Biochemist: The target is a DUF1127 domain-containing protein from Paracoccaceae, with this sequence: MAYISSHRTNGNVADLLAKVVATVKDALHRRTVYTRTLRELQSLNDRELNDLGMSRASLRHIAHEAAYGL

The starting nanobody, numbered sequentially along its chain, is: QVQLQESGGGLVQPGGSLRLSCAASGSTLDQRLMGWYRQVPGKERELVATILGEDIQLFADSARGRFTISRGNAKNTVYLQMNNLKPEDTAVYYCWSRDDDDSGTYTWGQGTQVTVSS

The predicted pose of the binder on its target:
């Protein structure tokens, strides 16, 4: 038996699928931003972090805020 | 290699504003970290501001609340907007860029003088 095709009201199903795809794309993008930001922060040496008033212990929090907001 | 050219320095009265520009060019323009150091004579360079990713701004305590760092539309230019300038901000300001190859090597501009004096 083949999959049930889109003979149902397409607006509801197509709209739901588009929202799911967009949510997944946004989540992947946010994860990429987090990983990149954290890597960039971790590449700073201790003097540079001290100049910016940061500690290595806070870098994940900062990267999380950058990727996901407050 | 990335080549950096700074502009926008000058003499300004206390409370005034300046906008520094740094243009990056070269065979590879895909830079991960860009930012600004400053050097007061007799002291080591101080990291003042850096921009991460698209628009994440980080600042030294002395600059927070007064300075803004941003990228230009093509992301090969970085601006440092300096407001409410104080005599303590007098320094040579260097644009810098760090390659994403984990070498820790910085590319520096020539520096632009900022003097805050009445």

Structural biologist: All structures here are models, and the effects on binding are predicted from them rather than measured.

Biochemist: What does R98N in the binder's CDR3 do?

Structural biologist: R98 has no assignable partner, since the starting nanobody lacks a reliable pose. The mutation is expected to reduce affinity. The pose stays uncertain, so contacts offer no explanation.

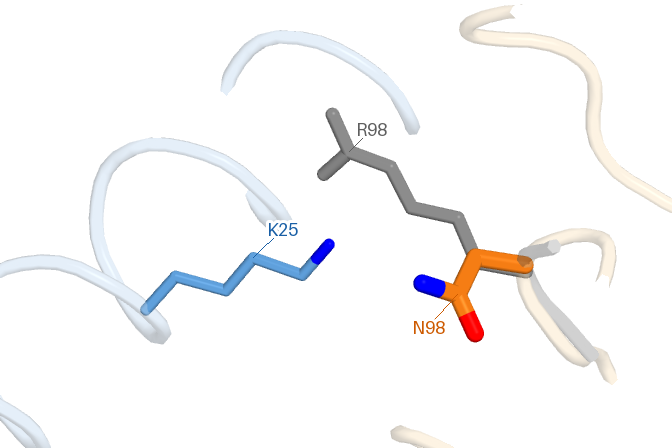
R98N near target K25, with the old binder overlaid on the new pose, the old side chain gray, the new one orange and target residues blue. Each close-up shows one of several predicted models, with close polar atoms joined by dashes; the text follows the consensus of the predictions, so the two can differ.

Biochemist: How about R98D, with L52F and L58I in CDR2?

Structural biologist: Again, the original residues have no dependable contacts. Affinity is expected to fall. This variant also lacks a trustworthy pose, and no single mutation can be blamed.

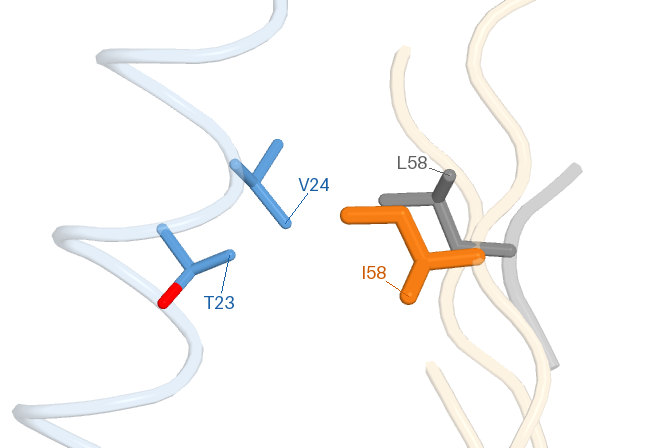
L58I near target T23 and V24, with the old binder overlaid on the new pose.

Biochemist: And T50W, L52Q and I56Q in CDR2, plus R98S?

Structural biologist: What these positions touch at the start is unknown. The set is expected to reduce affinity, and its placement is too uncertain to say why. The starting design remains the incumbent.

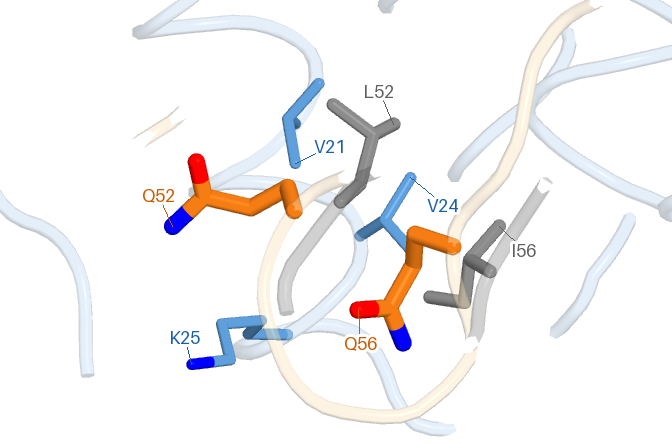
I56Q and L52Q near target V21, V24 and K25, with the old binder overlaid on the new pose.

Biochemist: What happens with E54Y in CDR2?

Structural biologist: E54 has no established partner either. Tyrosine is expected to enhance affinity greatly, and this variant becomes the incumbent. A credible pose emerges, with Y54 resting against V33 and R36 on a target helix. An aromatic ring probably covers the valine and the arginine's aliphatic stem better than a charged glutamate can.

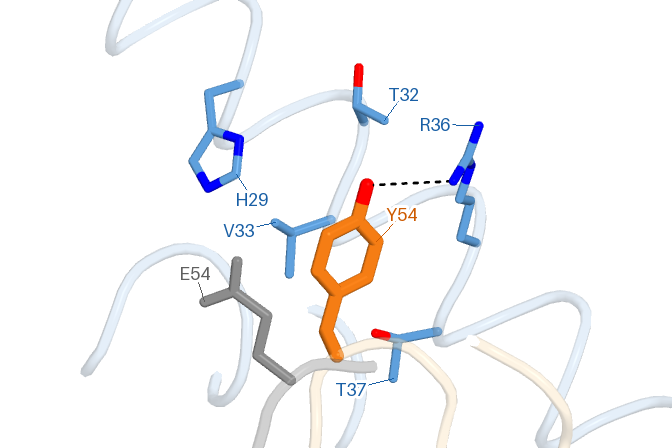
E54Y with target H29, T32, V33, R36 and T37.

Biochemist: With Y54 in place, what about D100V in CDR3?

Structural biologist: D100 makes no consistent contact with the target. Predicted affinity is essentially unchanged, so the mutation is not kept. V100 does lie against target R39 and E40, binder L33 settles against E40, and binder D101 forms a salt bridge with R39. These additions do not explain the flat result.

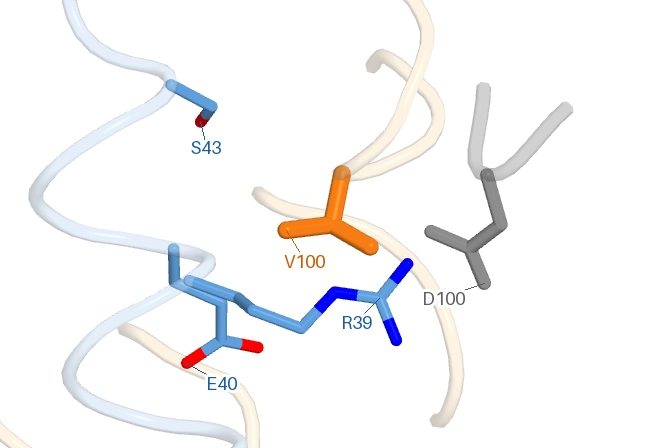
D100V with target R39, E40 and S43, the old binder overlaid on the new pose.

Biochemist: What does F59I do, toward the end of CDR2?

Structural biologist: F59 only grazes the target's L52. The mutation is expected to leave affinity about where it is. Isoleucine makes the same light contact, and a new backbone hydrogen bond between binder D61 and target D51 brings no evident benefit.

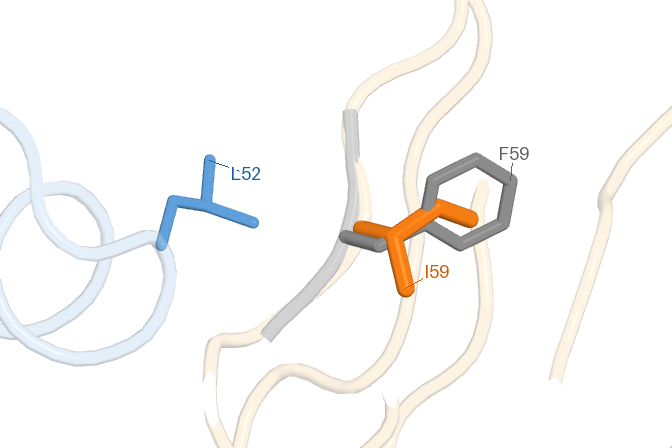
F59I with target L52.

Biochemist: And F59Y?

Structural biologist: The incumbent still has F59 brushing target L52, and again no real change in affinity is expected. Tyrosine is just as peripheral, which suggests that this position contributes little. Phenylalanine stays.

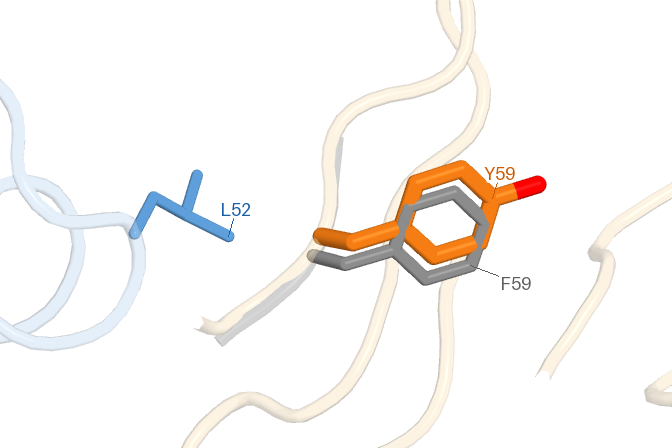
F59Y with target L52.

Biochemist: How do L33I, Y54Q, F59V and Y106F fare together?

Structural biologist: L33 in CDR1 lightly touches target E40, S43 and L44. Y54 covers V33 and R36, F59 grazes target L52, and Y106 in CDR3 hydrogen-bonds to E48. The combination is expected to reduce affinity sharply, and the pose becomes unreliable. Losing the ring at 54 is a plausible cause, though the missing hydroxyl at 106 or the other mutations could contribute.

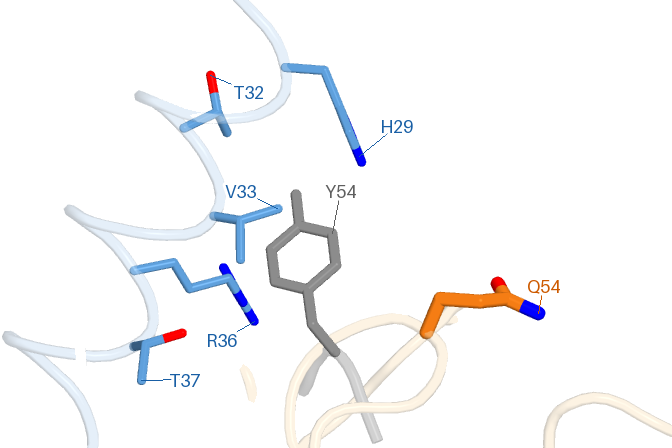
Y54Q with target H29, T32, V33, R36 and T37.

Biochemist: What about the binder's L52I alone?

Structural biologist: That CDR2 leucine nestles against target E40 and L41. A large loss of affinity is expected, and the model no longer places the nanobody with confidence. Isoleucine is the same size but branches nearer the backbone, so the site probably depends on shape as well as hydrophobicity.

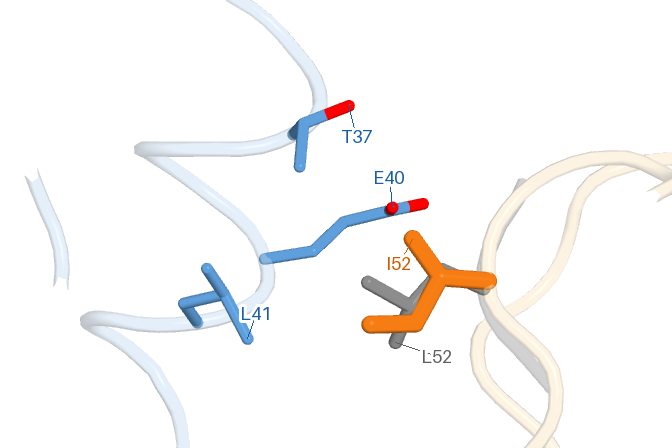
L52I with target T37, E40 and L41, the variant overlaid on the earlier design's pose.

Biochemist: Suppose we combine G53F, Y54R, R98Q and Y106F?

Structural biologist: The backbone of G53 in CDR2 hydrogen-bonds to target E40, and Y54 lies on V33 and R36. R98 hydrogen-bonds to S43, including its backbone, and Y106 to E48. This variant is expected to reduce affinity.

F53 keeps the backbone bond and reaches V33 and R36, while R54 contacts V33 and hydrogen-bonds to target H29. But Q98 and F106 make only glancing contacts, and binder R64 loses its bond to the backbone of target L52. The lost polar contacts may outweigh the gains.

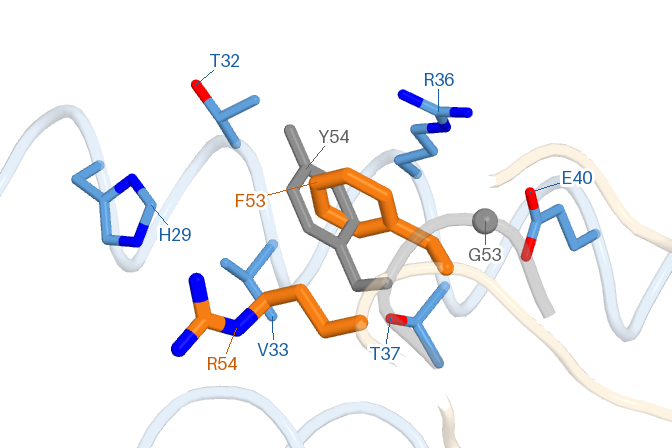
Y54R and G53F with target H29, T32, V33, R36, T37 and E40.

Biochemist: What comes of Q31N, I56V and D100V?

Structural biologist: Q31 in CDR1 hydrogen-bonds to target R36, I56 leans on A66, and D100 has no steady partner. Together the mutations are expected to enhance affinity, giving a new incumbent.

N31 merely brushes R36, and V56 skims T37 and A66. V100 sits against R39 and E40, while binder L33 and R98 press on E40 and S43 respectively. Closer packing along the helix may help, but D100V alone makes no appreciable difference, so the credit cannot go simply to it.

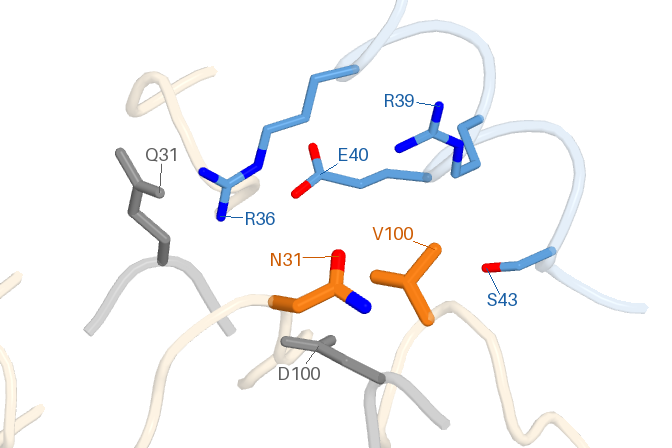
D100V and Q31N with target R36, R39, E40 and S43.

Biochemist: Building on that, what about L29I, R32V and L33M in CDR1, with G53V?

Structural biologist: L29 and R32 have no persistent target contacts. L33 rests on target E40, which also hydrogen-bonds to the G53 backbone. Affinity is expected to rise, and all these mutations carry forward.

M33 spans E40 and L44, and V53 adds side-chain contact with E40 while keeping the backbone bond. I29 stays unengaged and V32 grazes R36. Binder N31 now hydrogen-bonds to R36, and D101 forms a salt bridge with it, although R98 loses a bond to S43 and V100 packs less against R39. A snugger fit around R36 and E40 is a likely reason, but no mutation is isolated.

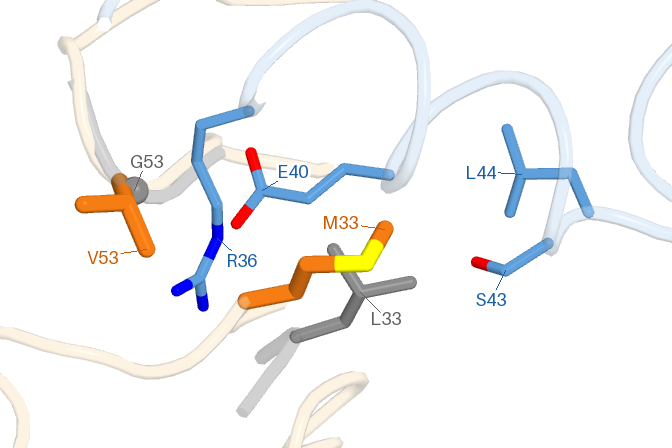
L33M and G53V with target R36, E40, S43 and L44.

Biochemist: How does a variant with N31Q, L52Y, Y54V and L58M compare?

Structural biologist: N31 hydrogen-bonds to target R36. In CDR2, L52 contacts E40 and L41, Y54 covers V33 and R36, and L58 lies against the target's L52 and M54. The variant is expected to reduce affinity severely, and no dependable pose remains. Binder positions 52 and 54 are the suspects, since each is sensitive even when changed alone.

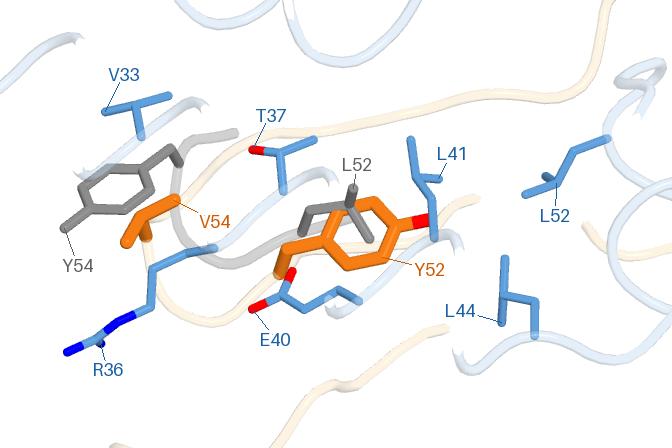
Y54V and L52Y with target V33, R36, T37, E40, L41, L44 and L52.

Biochemist: And N31T, T50Y, Y54N and D99G?

Structural biologist: N31 bonds to target R36, and Y54 lies across V33 and R36. T50 just reaches target L52, as D99 in CDR3 does R36. Here a steep drop in affinity is expected.

T31 only brushes R36, N54 retains just V33, Y50 skims E40 and G99 has no steady contact. Binder R98 gains a hydrogen bond to S43 but loses its packing there, its bond to that residue's backbone and its salt bridge with E48. The weakened hold on R36 and E48 may account for the drop.

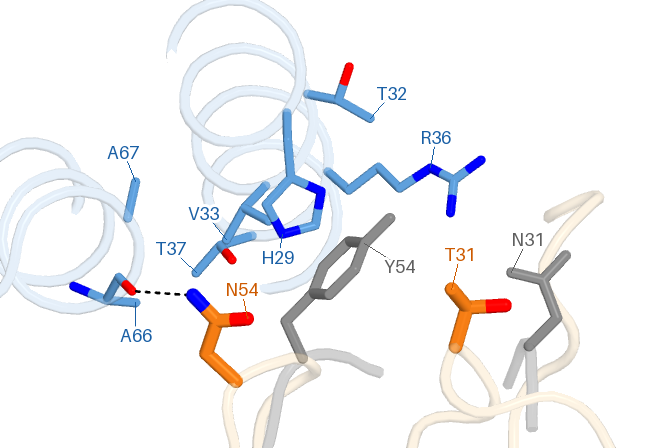
Y54N and N31T with target H29, T32, V33, R36, T37, A66 and A67.

Biochemist: What does Q57E in CDR2 do?

Structural biologist: Q57 has no lasting contact with the target. The mutation is expected to have little effect on affinity and is not adopted. Binder V53 picks up contact with target R36, but E57 stays clear of the interface, probably leaving its charge with little to act on.

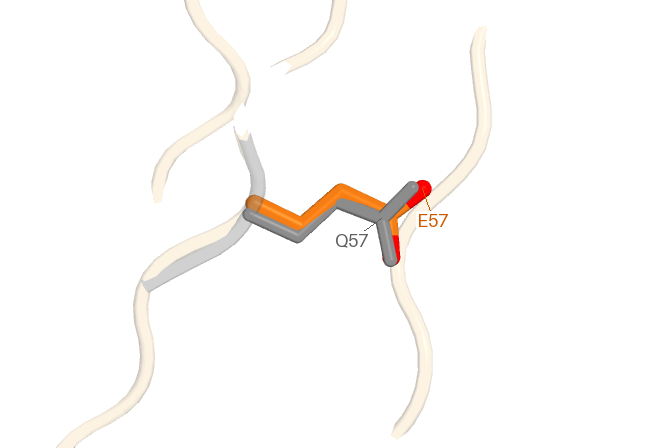
Q57E, with no target residue close enough to be drawn.

Biochemist: And N31D?

Structural biologist: N31 hydrogen-bonds to target R36 through both backbone and side chain. Affinity is expected to hold roughly level, so the incumbent stands. D31 keeps only the backbone bond and forms no salt bridge, while binder V53 gains contact with R36. The side-chain bond appears dispensable, or its loss is offset.

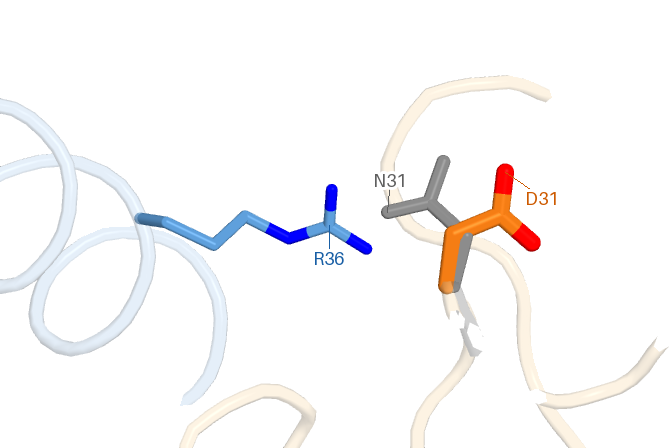
N31D with target R36.

Biochemist: Which design is best overall?

Structural biologist: The one carrying L29I, Q31N, R32V, L33M, G53V, E54Y, I56V and D100V. It has a confidently modelled interface and is expected to enhance affinity greatly over the start. Its sequence is: QVQLQESGGGLVQPGGSLRLSCAASGSTIDNVMMGWYRQVPGKERELVATILVYDVQLFADSARGRFTISRGNAKNTVYLQMNNLKPEDTAVYYCWSRDVDDSGTYTWGQGTQVTVSS

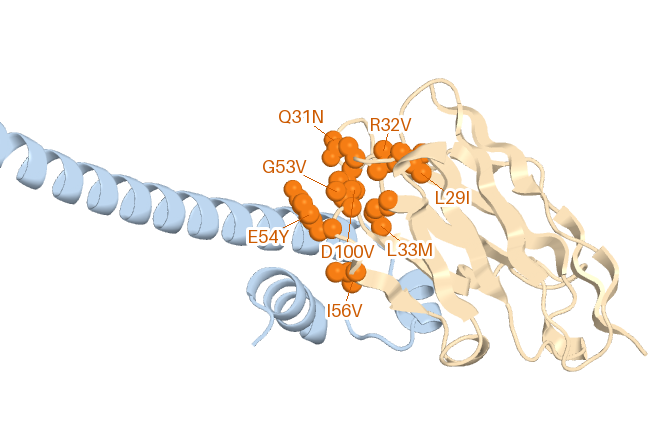
The final complex, with the target pale blue, the binder pale orange and side chains that differ from the start as orange spheres.

Biochemist: So what does this target want from a binder?

Structural biologist: The predictions favor nonpolar cover along the target helix from V33 onward. The clearest evidence is for tyrosine at binder position 54, over V33 and R36, and leucine at 52, against E40 and L41. Binder M33, V53 and V100 add packing around E40, and L58 meets the target's L52 and M54, though none has a demonstrated benefit alone.

Polar partners complete the modelled interface. Binder N31 bonds to R36, with aspartate tolerated, and D101 pairs with R36 and R39. Binder R98 holds S43 and E48, and Y106 and framework Y37 also bond to E48. Framework L47 lies against target E48, D51 and L52, and R64 bonds to that leucine's backbone.

Binder positions 57 and 59 tolerate the substitutions tried. The predictions argue against isoleucine at 52 and against giving up Y54 or R98. They may also disfavor removing the Y106 hydroxyl, though that is only seen alongside other mutations.